A phenylalanine sits on an exposed helix of bacterial archease, an oily ring with glutamates a turn away on either side. That helix, along with some neighbouring loops and strands, was the site for a 70-residue helical minibinder.

The target sequence: MDYELLDHTADACIRVYGKSIDELFENAACAMMELITDREKINPSQEIEIEVHGENIEELLVHWLQEILFLHEVKKMVFKDFRLNLISETHAKGKAIGEKIDIDKHELSFDIKAVTYHNLKIEPINDKLKVDIVFDV

The starting binder: SERERKRELKERLRELLKRFKPYAKSNSAFAHQYDLVTRYIEASDDEVTADQLEDLARRIEKQLKILESQ

Computed backbone of the complex, before any changes:
Amino acid sequence: MDYELLDHTADACIRVYGKSIDELFENAACAMMELITDREKINPSQEIEIEVHGENIEELLVHWLQEILFLHEVKKMVFKDFRLNLISETHAKGKAIGEKIDIDKHELSFDIKAVTYHNLKIEPINDKLKVDIVFDV
Amino acid sequence: SERERKRELKERLRELLKRFKPYAKSNSAFAHQYDLVTRYIEASDDEVTADQLEDLARRIEKQLKILESQ
């Protein structure tokens, strides 16, 4: 697990690391899903393709996570794994791999209402990238 | 009722989107948010909850208060 919870009142705040933008986005999506449910209980039986655009890399990250959250809430899915292919700083394609929510199997322990832009900045740290993400809960 | 509450919240969201549209035309993050809210409005009644729609409405209204005060 490449993230850590930060102390924040009324919100959830995580710090995510990755060796590349692709890995950072994948790890961010995994971390968001881990807040929602136990990923070990998810069968990666279905793939959903995701394509996102933004004006910069931080906006692209928000749109990536927002699309995953939309699929979770509206299509009633949970995801075990994610793949991201960065086309440019303003364009990415990816996949979310998981299954439909099964209430006998998946315990949804955390309700994420939104992904925010609060203090959102992707920064280098040593030989990898770091980002702090604040979710509205 | 939950069904009636959802109907009212979707109508509120449509009104909020009318106010939001000028900002969405000139900013890609706002355009994306406009699209996302539209997708929640267009989702079937069994795909969304009233609480989800209410949270969305509060977030858009809060953002509009900031934008309209500039």

Every structure and every effect on binding described here came from computation, and none was measured.

In the starting model, the binder's second helix lay along the target helix. Binder residues Leu36, Arg39 and Tyr40 gathered around that phenylalanine, the target's Phe70, while Ser28, Ala29 and His32 met the stretch from target Glu55 to Gln66. Glu47, in a binder loop, reached the target's Val74, Lys75 and Lys76. From the third helix, binder Asp55 and Arg59 formed salt bridges with target Lys113 and Asp136. Each step changed the running best, which at first was this starting design.

The first step changed binder Arg39 to Leu, and the predicted interaction with the target suffered badly. Arginine had done two jobs from the second helix, resting against target Phe70 and forming a salt bridge with target Glu67. Leucine offers a greasy surface but is shorter and has no charge, so losing the bridge was a plausible cause. The variant could not be placed on the target with confidence, and Arg39 stayed.

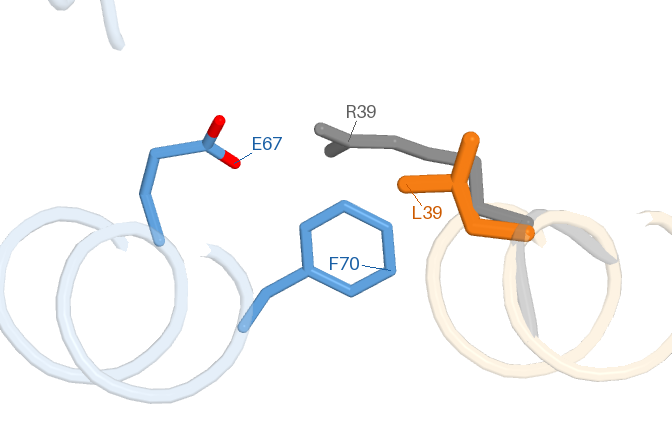
Arg39 to Leu, overlaid on the earlier pose near target Glu67 and Phe70, with the old side chain in gray, the new one in orange and target residues in blue. The close-ups each come from a single predicted structure, whose polar contacts are dashed; the discussion ignores those that don't recur across predictions.

Next, the binder took on Leu36 to Phe, Asp46 to Trp, Asp55 to Phe and Arg59 to Trp, and its engagement was predicted to be severely impaired. Leu36 had nestled against target Gln66 and Phe70, while Asp46, in the loop, only grazed target Lys76. The rings at 55 and 59 removed the charges that had paired with target Lys113 and Asp136. Crowding or lost salt bridges could have been responsible, but no reliable pose emerged and no single change could be blamed. The set was dropped.

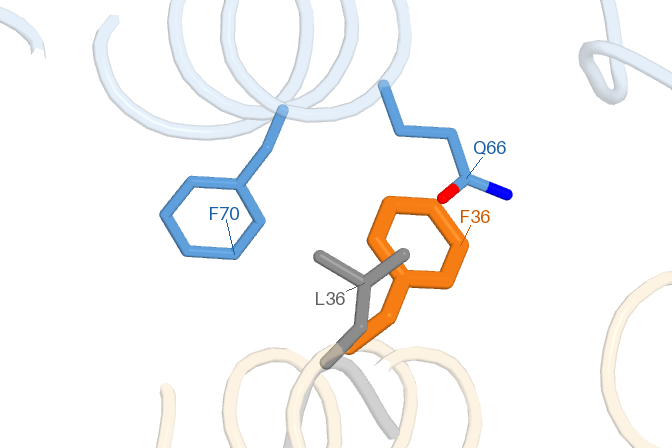
Leu36 to Phe, overlaid on the earlier pose beside target Gln66 and Phe70.

Leu36 to Thr, made alone, was classed by the prediction as strongly affinity-reducing. Threonine is shorter and more polar than leucine, and its branch next to the backbone makes it less comfortable in a helix. It probably could not supply leucine's hydrophobic contact with target Gln66 and Phe70, although the modelled complex was too uncertain to show this. Leucine was retained.

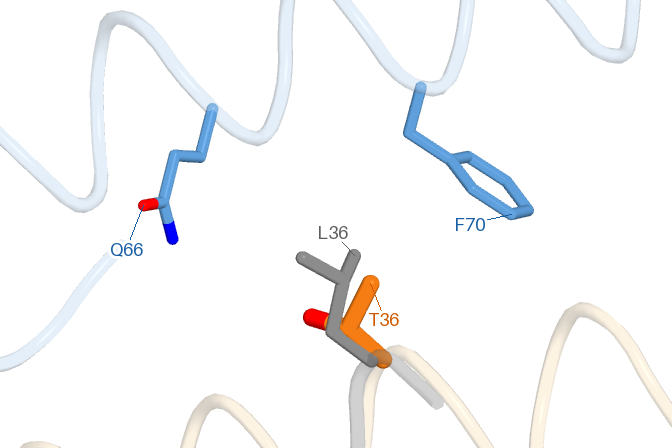
Leu36 to Thr, with target Gln66 and Phe70.

In terms of predicted binding, Ala29 to Lys was an improvement over the running best. Near the beginning of the binder's second helix, alanine had touched target Glu59 and hydrogen-bonded to it through the backbone. Lysine kept those contacts and extended to the target's Tyr117. Its long hydrocarbon stem can lie against an aromatic ring, and its positive charge may have suited the acidic surroundings, though no salt bridge appeared. Lys29 joined the running best.

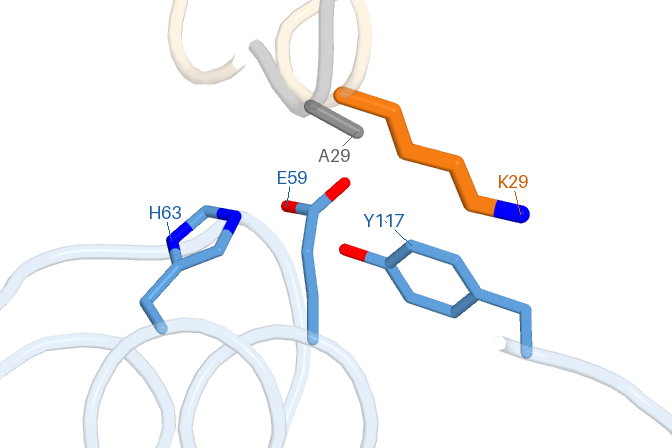
Ala29 to Lys, with target Glu59, His63 and Tyr117.

The following step combined Lys29 to Tyr, His32 to Gln, Leu36 to Tyr and Arg59 to Tyr, and the modelled interaction suffered greatly. Lys29 had been lying against target Glu59 and Tyr117, His32 against His63, Leu36 against Gln66 and Phe70, and Arg59 against Ala114. The new tyrosines may have been too bulky for an interface shaped around slimmer side chains. With no trustworthy pose and so many changes, that remained a guess, and none was kept.

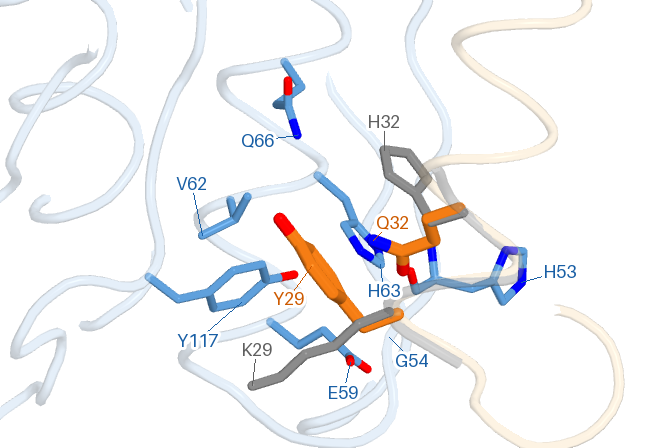
Lys29 to Tyr and His32 to Gln, overlaid on the earlier pose among target residues including Glu59, His63, Gln66 and Tyr117.

With Ser28 to Arg, Leu36 to Ile, Glu47 to Gln and Arg59 to Gln, the binder was expected to engage the target far less well. Little Ser28 had hydrogen-bonded to target Glu55 and Glu59, where arginine would need much more room. Glutamine at 47 gave up the charge behind the salt bridge to target Lys75. Isoleucine reshaped the side chain facing target Phe70, and glutamine shortened the one that had touched target Ala114. The variant found no dependable position on the target and was discarded, with the cause unresolved.

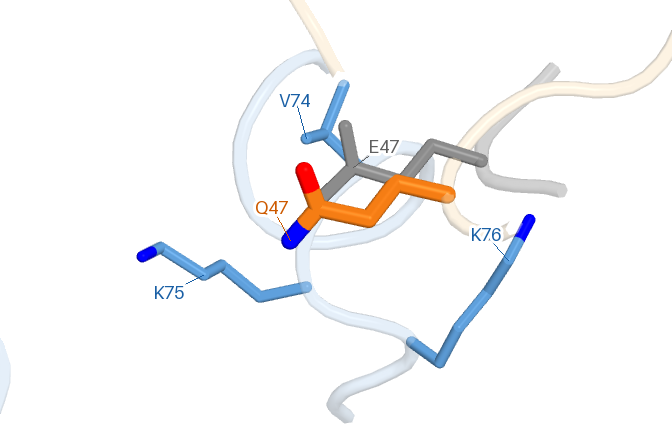
Glu47 to Gln, with target Val74, Lys75 and Lys76.

The Ile60 to Leu mutant came out as affinity-neutral in the prediction. Neither side chain made lasting contact with the target from this spot on the binder's third helix. Next door, Arg59 lost its contact with target Ala114, at no evident cost. The running best kept Ile60.

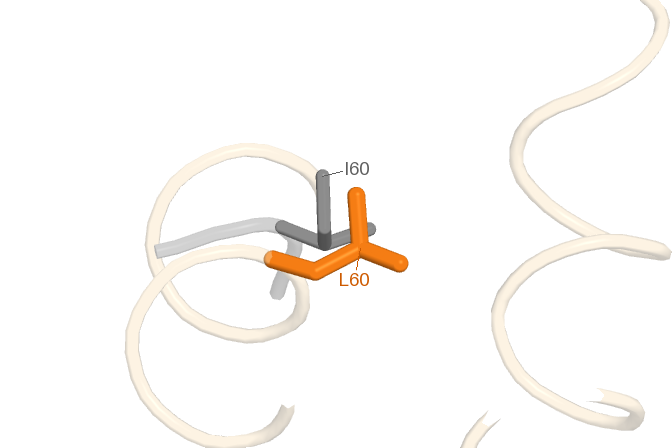
Ile60 to Leu, with no target residue near enough to be drawn.

Lys29 to Asp was a large step backward in predicted binding. Where lysine had stretched past target Glu59 to Tyr117, aspartate would hold a negative charge close to that glutamate. Repulsion was the likely explanation, perhaps disturbing the backbone hydrogen bond to Glu59 as well, but there was no credible pose in which to check. Lys29 remained.

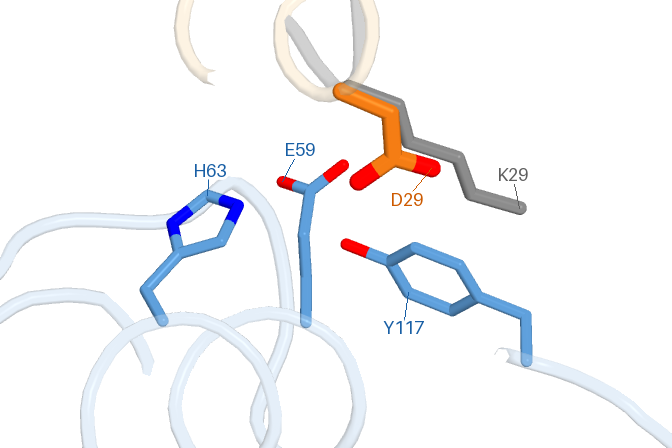
Lys29 to Asp, overlaid on the earlier pose near target Glu59, His63 and Tyr117.

The computed interaction benefited when binder Gln52 was changed to Lys. From the third helix, glutamine had only brushed the target's Glu73. Lysine lay against that glutamate, formed a salt bridge with it and hydrogen-bonded to the backbone of target Lys113. A long side chain with a charged tip seemed well suited to linking the target's helix and strand here. The binder lost the salt bridge from Asp55 to target Lys113 and the contact from Arg59 to target Ala114, but the trade was favorable and Lys52 was carried forward.

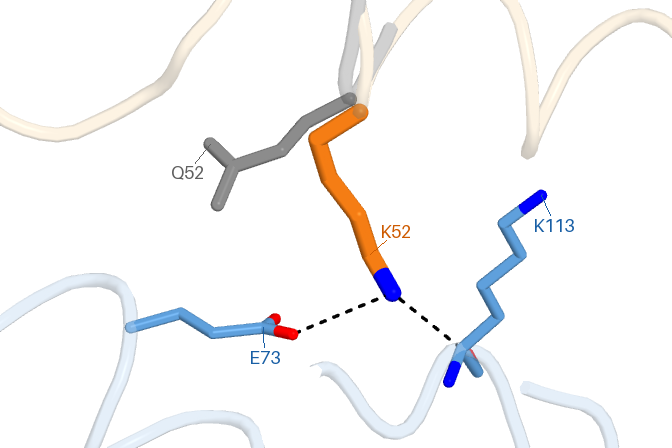
Gln52 to Lys, with target Glu73 and Lys113.

When the binder took on Lys6 to Ile, Lys10 to Arg, His32 to Tyr and Tyr34 to His, its predicted engagement was enhanced. Positions 6 and 10 in the first helix and 34 in the second had no persistent contact with the target before or after. Tyr32 preserved histidine's packing against target His63 and Gln66, and added hydrogen bonds to target Glu67, including its backbone. The backbone hydrogen bond from Lys29 to target Glu59, which had lapsed, also returned. Tyrosine's longer reach was the most visible explanation, though this step could not separate it from its companions. All four changes entered the running best.

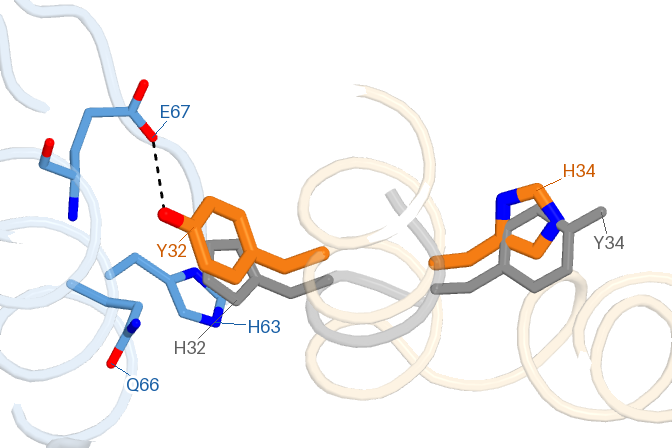
His32 to Tyr and Tyr34 to His, with target His63, Gln66 and Glu67.

A mutant carrying Lys29 to Phe, Tyr32 to Phe, Leu36 to Met and Arg59 to Lys was predicted to be sharply affinity-reducing. Phe29 retained the backbone hydrogen bond to target Glu59 and the contact with Tyr117, but no longer packed against the glutamate. Phe32 still sat against target His63 and Gln66, but without a hydroxyl it lost the hydrogen bonds to Glu67. Met36 touched target Phe70 and let go of Gln66, while Lys59 maintained arginine's salt bridge to target Asp136. The losses along the second helix may have added up, though their shares were unknown. The variant was set aside.

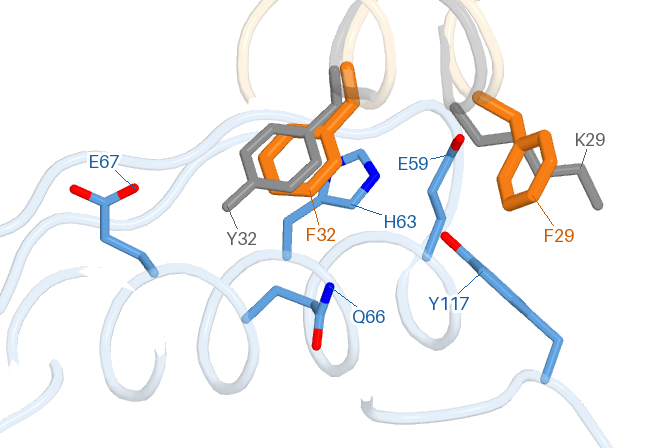
Tyr32 to Phe and Lys29 to Phe, with target Glu59, His63, Gln66, Glu67 and Tyr117.

For predicted binding, Asp55 to Gln was neither a gain nor a loss. By now this third-helix aspartate made only glancing contact with target Lys113. Glutamine settled more fully against the lysine, but the extra contact brought no clear benefit, suggesting that the position mattered little in this design. Asp55 stayed.

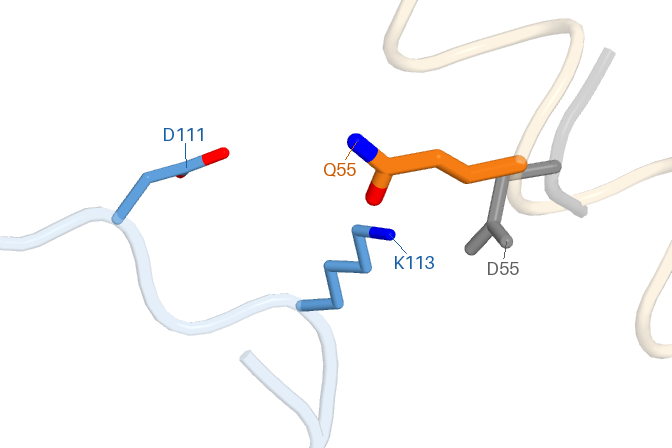
Asp55 to Gln, with target Asp111 and Lys113.

The modelled interaction suffered heavily in the Lys52 to Trp variant. Tryptophan leaned on target Glu73, but it could not reproduce lysine's salt bridge and made no hydrogen bond to the backbone of target Lys113. Binder Arg59 also lost its salt bridge to target Asp136. A large, uncharged ring was apparently a poor match for this polar spot, and it may have nudged the third helix out of place. The lysine was kept.

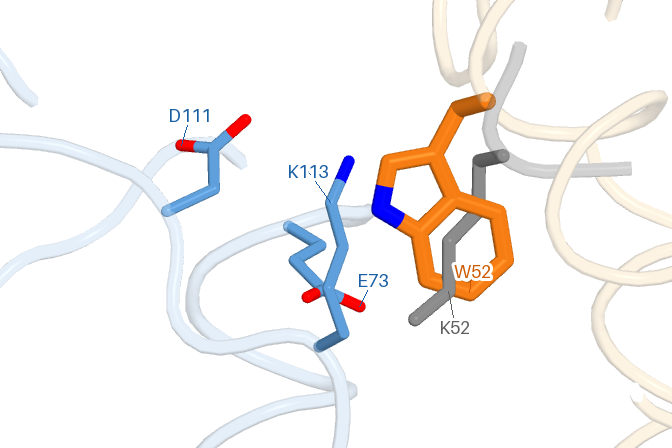
Lys52 to Trp, with target Glu73, Asp111 and Lys113.

With His34 changed to Gln, the binder's engagement was expected to be preserved. Although position 34 belonged to the second helix, neither residue was in steady touch with the target. This also suggested that histidine in particular had not been essential to the earlier four-change gain. The running best continued with His34.

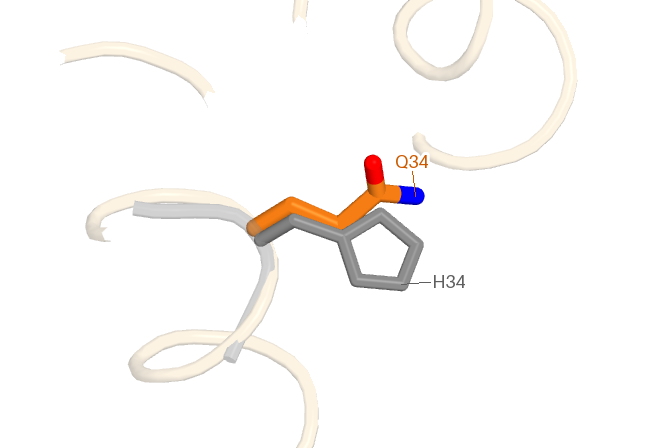
His34 to Gln, with no target residue within drawing range.

The prediction marked Tyr32 to Thr as greatly affinity-reducing. Tyrosine had rested its ring against target His63 and Gln66 while hydrogen-bonding to Glu67. Threonine also has a hydroxyl, but on a side chain probably far too short for either job, and the variant had no convincing bound pose. Since histidine had been workable here, a ring seemed to be the basic need, with tyrosine's reach a likely bonus. Tyr32 was retained.

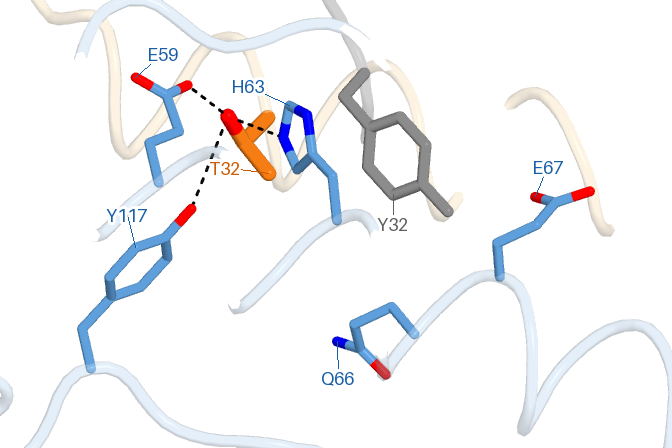
Tyr32 to Thr, with target Glu59, His63, Gln66, Glu67 and Tyr117.

In computed binding, Lys52 to Asp was a step backward from the running best. The links to target Glu73 and the Lys113 backbone disappeared, and the new negative charge sat near the target's Asp111. The third helix found other partners: binder Asp55 regained its salt bridge with Lys113, and Arg59 traded its bridge to target Asp136 for a hydrogen bond to the Lys113 backbone. That partial compensation may explain why aspartate cost less than tryptophan had. Lys52 stayed in place.

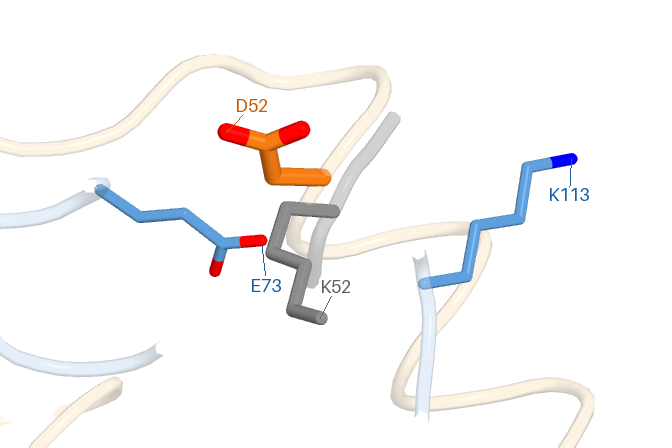
Lys52 to Asp, with target Glu73 and Lys113.

Changing Lys29 back to Ala left the predicted interaction essentially unaffected. Alanine gave up target Tyr117 but still touched Glu59 and held the backbone hydrogen bond to it. The contacts did not explain why lysine had helped earlier yet made little difference now. Perhaps the interface, having acquired Tyr32 and Lys52, depended less on it. With nothing gained by reverting, the running best kept Lys29.

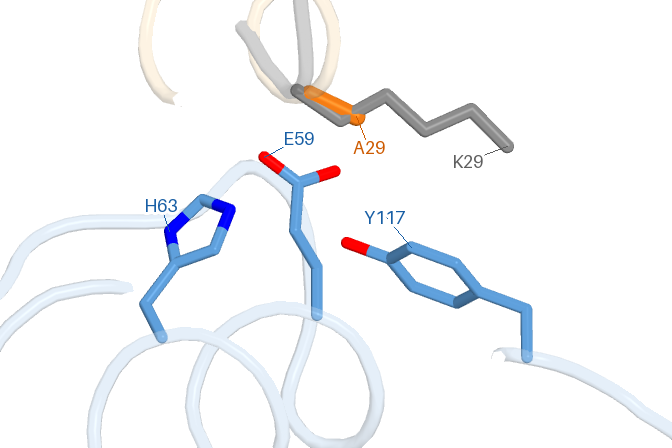
Lys29 to Ala, with target Glu59, His63 and Tyr117.

A binder with Asp46 changed to His was predicted to engage the target about as well as before. Both residues merely skimmed target Lys76 from the binder's loop, so the negative charge there seemed dispensable. Binder Tyr32 picked up some packing against target Glu67, without a noticeable benefit. The change was not adopted.

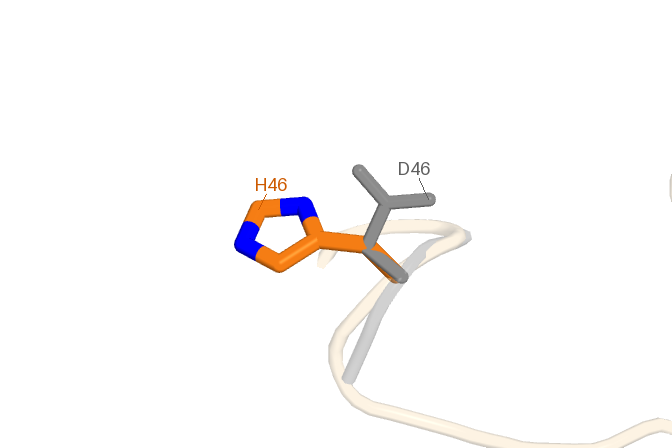
Asp46 to His, with no target residue close enough to appear.

The best design overall therefore carried Lys6 to Ile, Lys10 to Arg, Ala29 to Lys, His32 to Tyr, Tyr34 to His and Gln52 to Lys. It was predicted to bind far better than the starting design, and its interface was modelled with confidence.

Its sequence: SERERIRELRERLRELLKRFKPYAKSNSKFAYQHDLVTRYIEASDDEVTADKLEDLARRIEKQLKILESQ

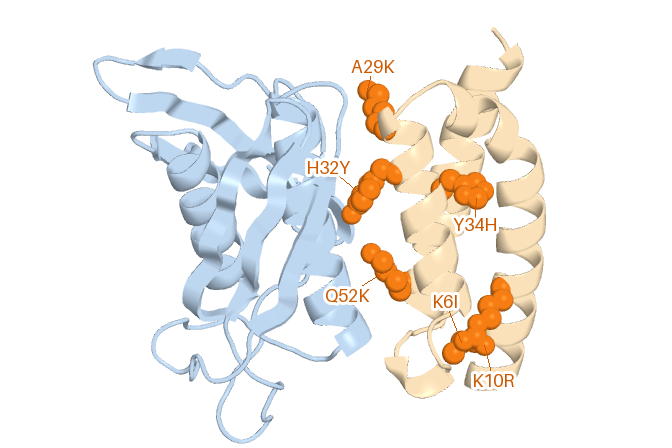
The whole final complex, with the target in pale blue, the binder in pale orange and the side chains that differ from the start as orange spheres.

For this target, the predictions favored a compact hydrophobic patch on Phe70, surrounded by side chains that satisfied the nearby glutamates. On the binder, that meant leucine at 36, arginine at 39 to touch the ring and pair with Glu67, and tyrosine at 32 to cover His63 and Gln66 while hydrogen-bonding to Glu67. They also favored a long, positive lysine at 52, linking target Glu73 to the Lys113 backbone. Position 29 presented its backbone to target Glu59, with either lysine or alanine serving in the later design.

Other binder contacts were present in the final model but never tested alone: Ser28 with target Glu59, Tyr40 with Phe70, Glu73 and Val74, Glu47 with Val74 through Lys76, and Arg59 with Asp136. Positions 34, 46, 55 and 60 tolerated the single changes tried. The predictions argued against acidic residues at 29 or 52, short side chains at 32 or 36, and hydrophobic replacements for the positive charges at 39 and 52. Every variant that replaced Leu36 fared much worse, although only threonine was tried there on its own.